A glutamine on one of the target's helices stands out in this site, drawing hydrogen bonds from both backbone and side chain of the starting antibody's CDR-L3. The target is a NIPSNAP family protein from Bowmanella denitrificans, possibly a single domain of it, and the binder is an Fv. None of these binders has been made or assayed, so all structures and binding effects are predictions.

Target: MTITCFIRYRLDPAKLDSFRLYAQNWAQIIPACGGQLVGYFLPYEGCNVEGFGLISFASLAEYEAYRQRLKQDPAAKQNFKFAQQEGFILAEYRTFLEAEAQSYLSLVSAGQANDCRHL

Starting design: VH: EVQLVESGPSLVKPSQTLSLTCSVTGDSITSGYWNWIRKFPGNKLEFMGYINPFGYTYYKPSLKSRISITRDTSKNQYFLQLNSVTAEDTATYYCARTAIDLIGTVTITSYWGQGTSVTVSS VL: DIQMTQTTSSLSASLGDGITISCRASQDIDDFLNWYQQKPDGTVKLLIYYADNLQSGVPSRFSGSGSGTDYSLTISNLEQEDIATYFCQQFYTALRTFGGGTKLEIK

Folding the sequences together gives this model.
């Protein structure tokens, strides 16, 4: 069973470059702390104030262990402080979702997807 | 290797604007945080402000009404302007780089200029 | 503003001694603290970052310790080159603040 932590960020639209750096830092830190990072997603078209982070775990127990590792990890503490000091995150909302197994695609297999020319 | 060199006048009259330049070699000024720090007579250090990789600035609140930090990325330089100076602004002024490490190690100030002495007097 | 206090403004010690320099923050800064060395010629060098991490190229006789509000820099086996003023600096807030400095002299 895959549980996905779905994080929605309300962002300062003048500081999206800072949020991009924040997300890049998480790409290194989250896997090192035991989270399966699905991805970070920045505003592109339409709404310019929402970003997302999706991190998957095998269970809520593994999520709690991951949180404890984050609290002690120097790089994670610094990335949180960077966000606090620069002020690009205005609000943060978390929802824990069950990943539907047949629709959940691994990024590792994305380059091996079948050709869609027969559509 | 990153090197920072401060330049500007060594004497400024009261009420005038102090203008300093930091010339950077060995890295782009879009790659980190670029600070201004000053040392007063009596050896007290004061952080004045920074410009971040994206051109956003932060200023010490007590200086905010009279400080400006800007950059020219084509010349790889950044600048301090301090308006309405008094004798209390007499100090050695340093430019300094704070690195941001991709693995999340942020805010390490590892490169400082030599400093430039500025006296404010008539 | 977070005030950083170094209560000892100067120290005298002999070559080969060990010394400890104290720094206190006006609030918990969660190890967001650096130590700098300023030589008599004015050059500034980072020694210790994030309370207890030794900067690359700094001799292992330098060490940092502490937590919360109370931090220390220890220099063992003092050498002539260690004559300098030592500053703590917090980076817990965007407004960085420095301690008043501790000048080290060798007898």
């Amino acid at each position: 069973m895959t549980i996905t932590c779905f994080i929605r960020y309300r962002l300062d639209p003048a500081k999206l470059d800072s949020f991009r750096l924040y997300a890049q830092n998480w790409a290194q830190i989250i896997p090192a702390c035991g989270g399966q990072l699905v991805g970070y997603f920045l505003p592109y078209e339409g709404c310019n104030v929402e970003g997302f982070g999706l991190i998957s775990f095998a269970s809520l127990a593994e999520y709690e262990a991951y949180r404890q590792r984050l609290k002690q990890d120097p790089a994670a503490k610094q990335n949180f402080k960077f966000a606090q000091q620069e002020g690009f995150i205005l609000a943060e909302y978390r929802t824990f979702l069950e990943a539907e197994a047949q629709s959940y695609l691994s990024l590792v297999s994305a380059g091996q997807a079948n050709d869609c020319r027969h559509l | 290797e990153v090197q920072l060199v401060e330049s500007g006048p060594s004497l400024v009259k009261p009420s005038q604007t102090l203008s300093l330049t930091c010339s950077v070699t060995g890295d782009s000024i879009t790659s980190g945080y670029w600070n201004w720090i000053r040392k007063f007579p009596g050896n007290k250090l004061e952080f004045m402000g920074y410009i971040n990789p994206f051109g956003y600035t932060y200023y010490k609140p007590s200086l905010k009404s009279r400080i400006s930090i800007t950059r020219d990325t084509s010349k790889n330089q950044y600048f301090l302007q301090l308006n309405s100076v008094t004798a209390e602004d007499t100090a050695t002024y340093y430019c300094a780089r704070t690195a941001i490490d991709l693995i999340g190690t942020v805010t390490i100030t590892s490169y400082w200029g030599q400093g430039t002495s500025v006296t404010v007097s008539s | 503003d977070i005030q950083m206090t170094q209560t000892t403004s100067s120290l005298s010690a002999s070559l080969g001694d060990g010394i400890t320099i104290s720094c206190r923050a006006s609030q918990d800064i969660d190890d967001f603290l650096n130590w700098y060395q300023q030589k008599p010629d004015g050059t500034v060098k980072l020694l210790i970052y994030y309370a207890d991490n030794l900067q690359s190229g700094v001799p292992s006789r330098f060490s940092g310790s502490g937590s919360g509000t109370d931090y220390s820099l220890t220099i063992s086996n003092l050498e002539q080159e260690d004559i300098a003023t030592y500053f703590c600096q917090q980076f817990y807030t965007a407004l960085r603040t420095f301690g008043g400095g501790t000048k080290l002299e060798i007898k």

H: and L: mark the binder's heavy and light chains, and unprefixed residues belong to the target. Numbering is sequential along each chain and follows no antibody scheme. The glutamine is Q85. Beside it, E86 is hydrogen-bonded by H:Y33 and H:Y50. Each mutant is built on, and compared with, the working design, meaning the best so far.

Introduce N to R at position L:53 and what you get is an improvement in predicted binding. The asparagine in CDR-L2 makes no lasting contact, while the longer arginine just reaches P74. That extra reach may help, though so light a touch explains little. The replacement is kept.

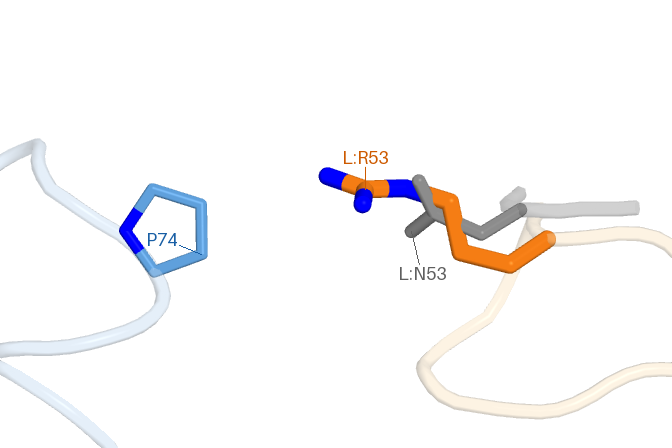
N to R at L:53 beside P74, with the old side chain gray, the new one orange and target residues blue. Each close-up shows one of several predicted models, with close polar atoms joined by dashes; the discussion ignores those that don't recur across predictions.

With Y to N at position H:56 and Y to D at position L:92, the mutant's computed binding outperforms the working design. H:Y56 hydrogen-bonds to the A14 backbone and rests on K15, both of which asparagine only grazes. At L:92, aspartate turns a packing contact with K81 into a salt bridge and keeps the backbone hydrogen bond to Q85. The charge pair is a plausible cause, but neither replacement is tried alone. Both carry forward.

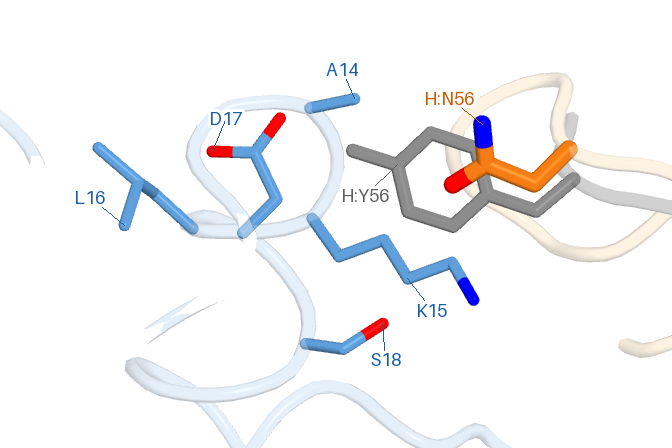
Y to N at H:56, with target residues A14 through S18.

Checked in silico, F to G at position H:54 looks like a major downgrade. The CDR-H2 ring lies against D17 and S18. Glycine removes that surface and probably loosens the loop, and the mutant cannot be placed reliably on the target.

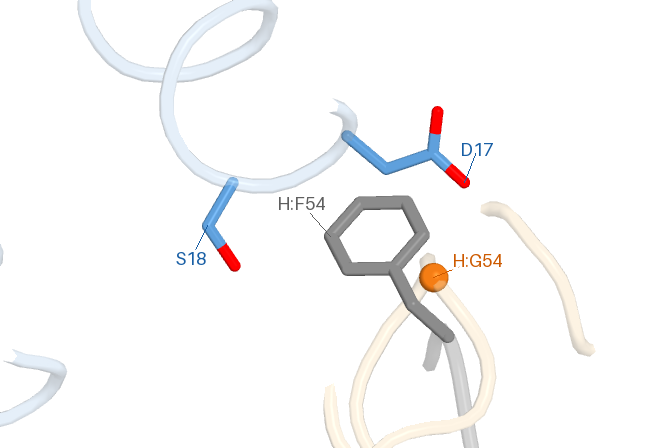
F to G at H:54, next to D17 and S18.

The form with R to Y at position L:96 is predicted to grip the target far less tightly. Arginine hydrogen-bonds to Q85, whereas the tyrosine mutant has no dependable binding mode. A rigid ring may be unable to put a donor where the flexible arginine does.

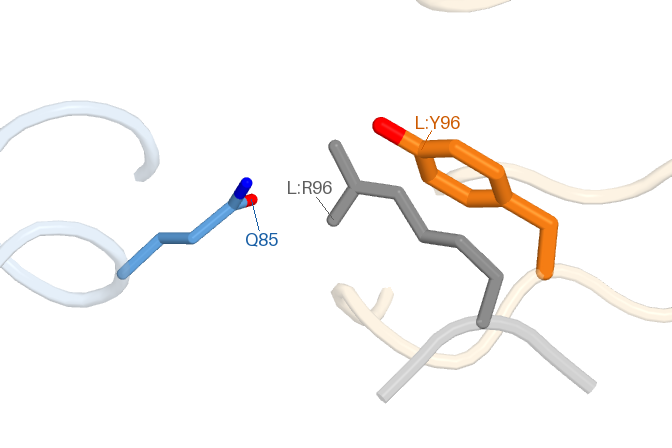
R to Y at L:96, next to Q85.

Introduce Y to I at position L:50 with R to M at position L:53, and modelled binding declines steeply. L:Y50 sits against P74, and L:R53 brushes P74 and Q78. Aliphatic replacements give up an aromatic face, a charge and hydrogen-bonding groups, and the complex becomes uncertain. Either could be responsible.

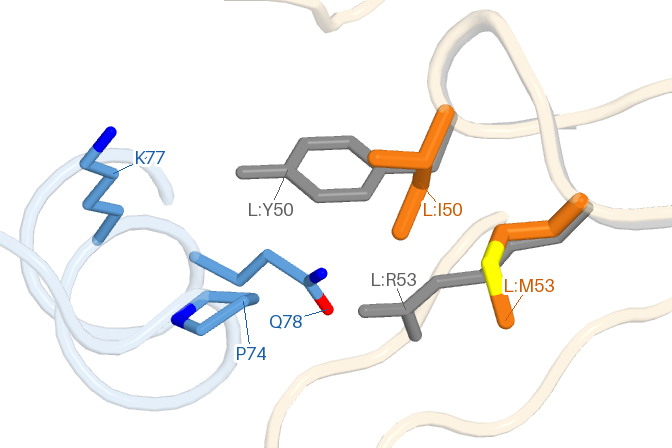
Y to I at L:50 and R to M at L:53, laid onto the earlier pose near P74, K77 and Q78.

The mutant with G to K at position H:104 outperforms the working design in predicted binding. The glycine skims N25 and A75, and the lysine makes no persistent contact. Elsewhere in CDR-H3, however, H:I100 now meets Q78 and H:L102 settles against N25 and A75. Replacing a flexible glycine may favor a better-fitting loop shape. This becomes the working design.

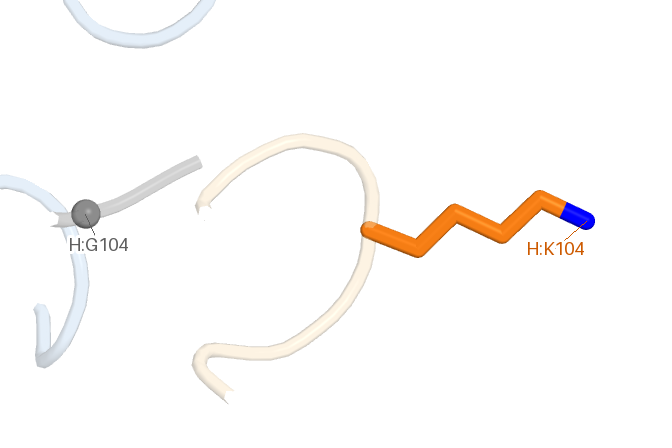
G to K at H:104, with the old binder laid onto the new pose and no target residue close enough to draw.

Checked on this new background, F to G at position H:54 looks like a severe downgrade in the model. The ring now covers L21 as well as D17 and S18, and without it no convincing complex forms.

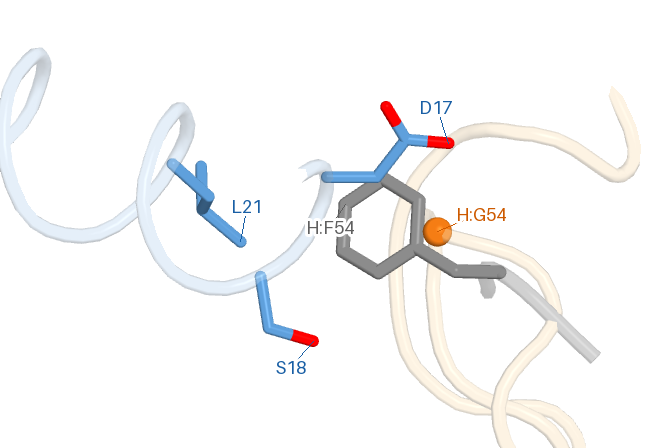
F to G at H:54, with D17, S18 and L21.

The form combining F to G at position H:54 with D to N at position H:101 has a far weaker predicted grip. Glycine retains only a faint touch on D17, and H:101 makes no stable contact as either residue. H:I103 gains Q28 and the L:D92 backbone bonds to K81, but H:I100 leaves Q78 and H:V106 leaves A75. Losing the ring is probably enough to explain the drop.

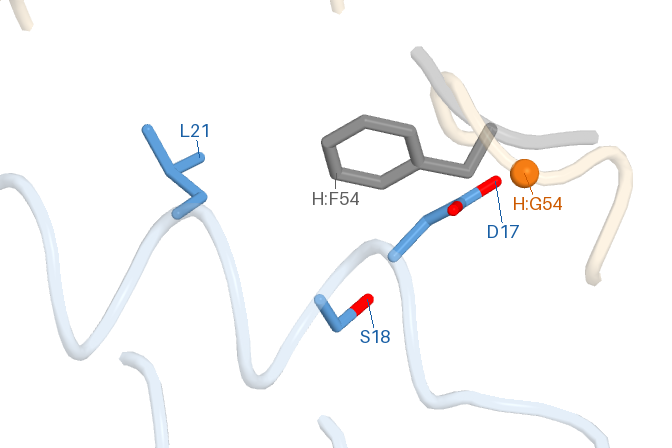
F to G at H:54, facing D17, S18 and L21.

Introduce F to L at position L:91 and what you get is a decline in expected binding. The backbone hydrogen bond to Q85 survives, and L:D30 gains packing against K77. The heavy chain, though, loses packing of H:Y50 on E86, H:I100 on Q78 and H:L102 on A75. This suggests that the ring supports neighboring loops better than the smaller leucine does.

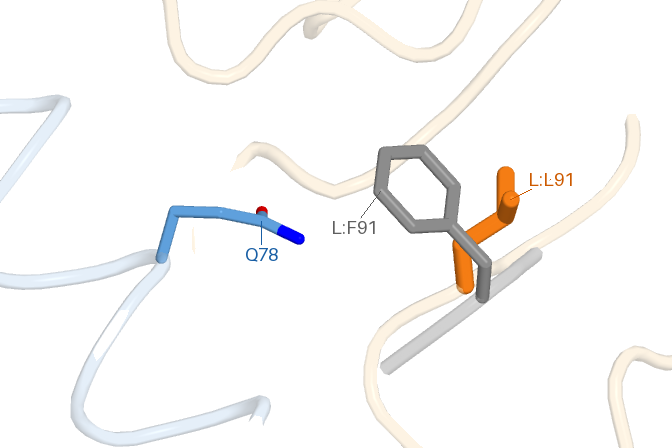
F to L at L:91, near Q78.

The mutant with T to Y at position L:93 falls far below the working design in computed binding. Threonine hardly reaches Q85, while tyrosine contacts F82 and makes a backbone hydrogen bond with Q78. H:Y58 picks up Q85 and H:I103 picks up Q28 and I29, but H:Y33 loses E86 and H:F54 loses S18. The bulky ring seems to shift the binder, trading established contacts for less useful ones.

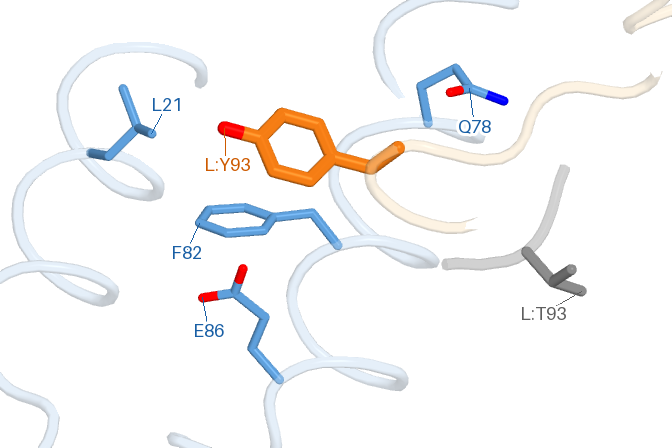
T to Y at L:93, with the old binder laid onto the new pose among L21, Q78, F82 and E86.

Checked computationally, A to S at position L:94 looks like a wash. Alanine nestles against Q85, and the similarly small serine hydrogen-bonds to its backbone instead. The L:D92 backbone also gains a bond to K81. These bonds may only repay the cost of shedding water, and alanine stays.

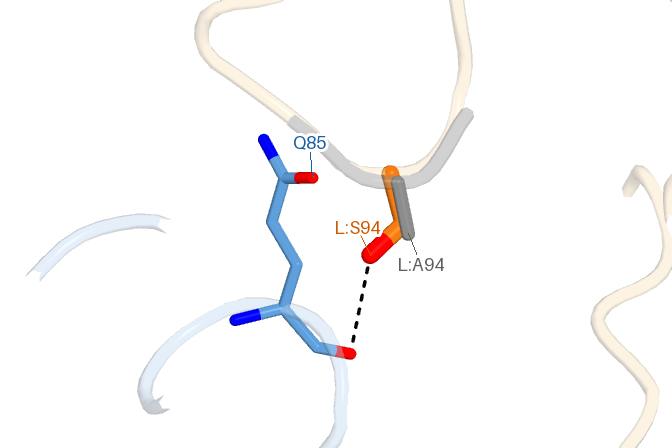
A to S at L:94, beside Q85.

The form with F to G at position H:54 and Q to E at position L:55 is predicted to hold the target much less tightly. L:Q55 has no regular target contact, and the mutant has no trustworthy placement. Since removing the ring from D17, S18 and L21 is damaging alone, little can be said about the glutamate.

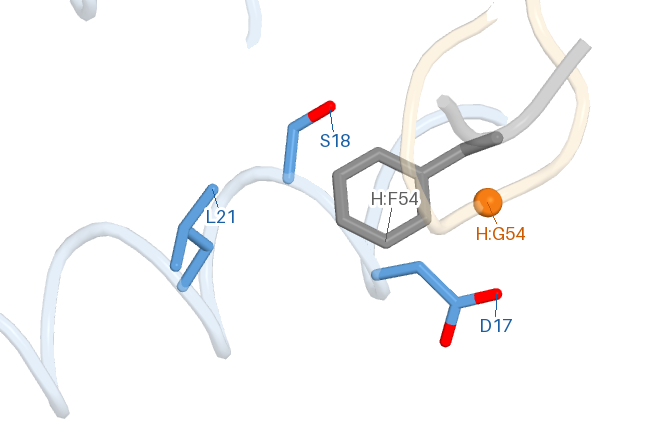
F to G at H:54, opposite D17, S18 and L21.

Introduce A to S at position H:99 and there is essentially no shift in predicted binding. Neither side chain engages the target, and CDR-H3 appears to tolerate the added hydroxyl. The working design is unchanged.

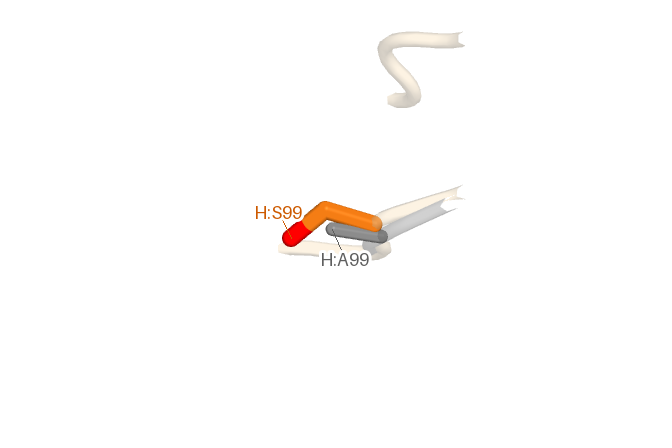
A to S at H:99, with no target residue near enough to draw.

The mutant with T to V at position H:109 greatly underperforms the working design in modelled binding. Neither residue is in steady contact with the target, yet H:L102 and H:V106 both lose A75. Valine matches threonine's shape but lacks its hydroxyl, which may help hold CDR-H3 in place.

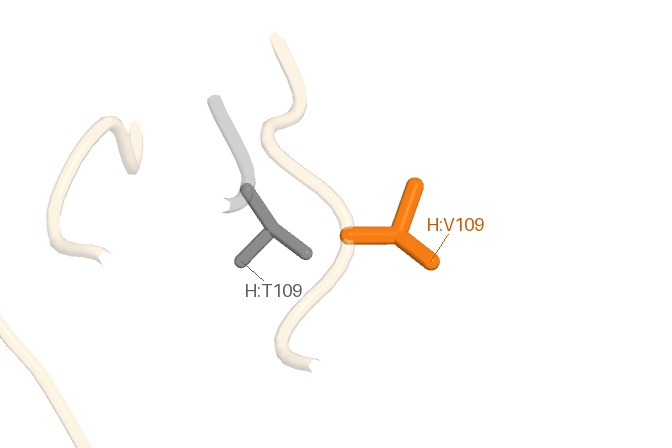
T to V at H:109, with no target residue in drawing range.

Checked in silico, F to G at position H:54 with D to S at position L:52 looks like a large downgrade. L:D52 makes no sustained contact, and the mutant's position on the target is unresolved. The serine evidently does not make up for uncovering D17, S18 and L21.

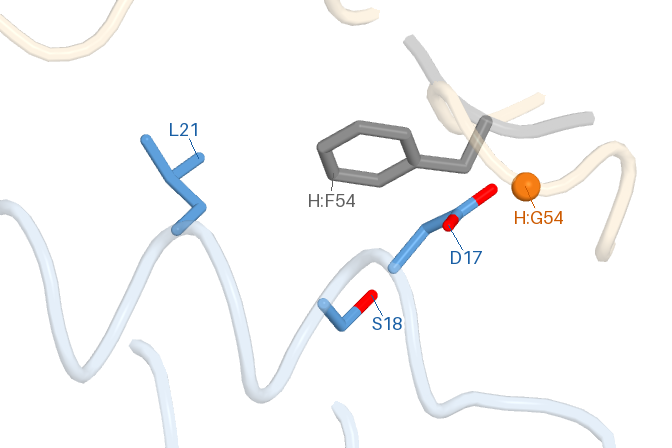
F to G at H:54, alongside D17, S18 and L21.

The form with A to L at position L:94 is expected to grip far less tightly. Alanine fits against Q85, but leucine yields no reliable complex. Given that serine is tolerated, the likely problem is lack of room.

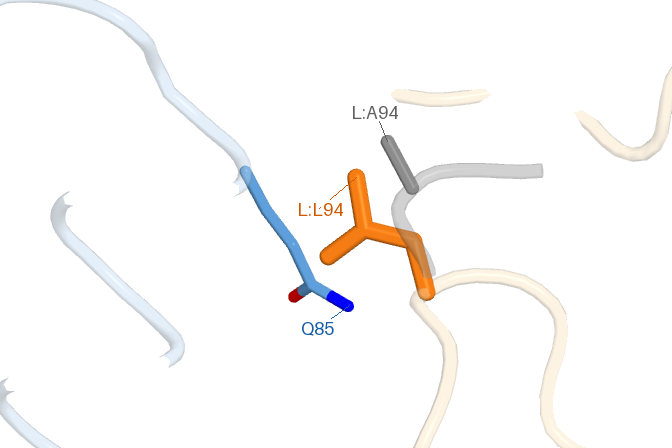
A to L at L:94, beside Q85.

Introduce N to D at position H:52 and predicted binding drops sharply. In the working design, this asparagine hydrogen-bonds to E86. Aspartate removes the donor and would set one negative charge against another, which probably explains why no credible complex emerges.

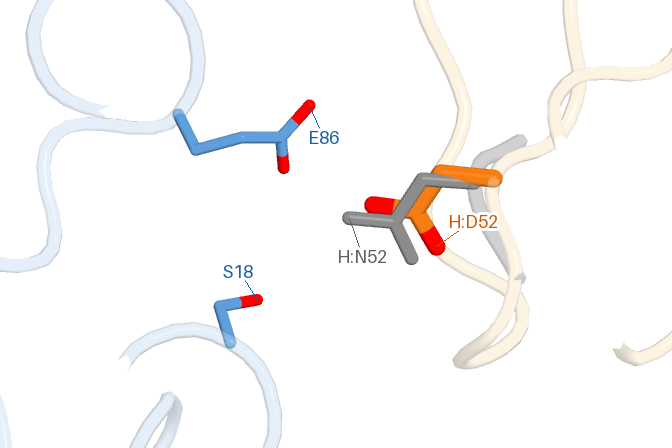
N to D at H:52, with S18 and E86.

The best design overall carries N to R at L:53, Y to N at H:56, Y to D at L:92 and G to K at H:104. Its interface is modelled with confidence, and its predicted binding is far better than that of the start.

Final design: VH: EVQLVESGPSLVKPSQTLSLTCSVTGDSITSGYWNWIRKFPGNKLEFMGYINPFGNTYYKPSLKSRISITRDTSKNQYFLQLNSVTAEDTATYYCARTAIDLIKTVTITSYWGQGTSVTVSS VL: DIQMTQTTSSLSASLGDGITISCRASQDIDDFLNWYQQKPDGTVKLLIYYADRLQSGVPSRFSGSGSGTDYSLTISNLEQEDIATYFCQQFDTALRTFGGGTKLEIK

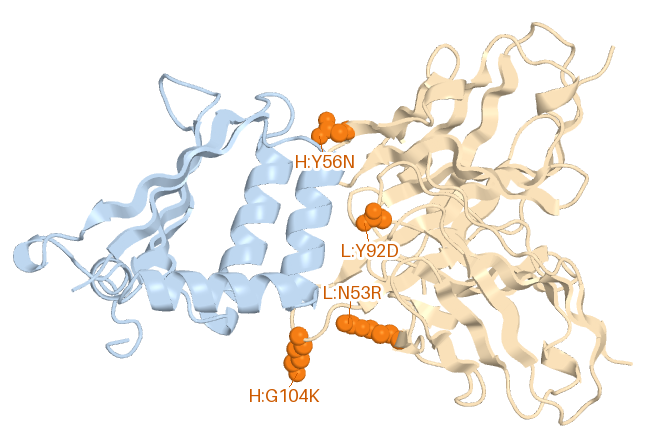
The final complex, with the target pale blue, the binder pale orange and side chains that differ from the start as orange spheres.

The predictions favor a binder that surrounds Q85 and E86 with hydrogen bonds. H:Y33, H:Y50 and H:N52 supply donors to E86, while L:R96 and the backbone of L:91 and L:92 hold Q85. Acidic residues at L:30 and L:92 pair with K77 and K81. Aromatic side chains cover the helices: H:F54 on D17, S18 and L21, and L:F32 on K77, Q78 and K81. L:Y50 hydrogen-bonds to Q78, and L:R53 reaches P74.

In CDR-H3, the aliphatic H:I100, H:L102 and H:V106 together cover N25, P74, A75 and Q78, apparently helped indirectly by H:K104, H:T109 and L:F91. The models argue against glycine at H:54, an acid facing E86, tyrosine at L:96, making L:50 and L:53 both aliphatic, and bulky side chains at L:93 or L:94.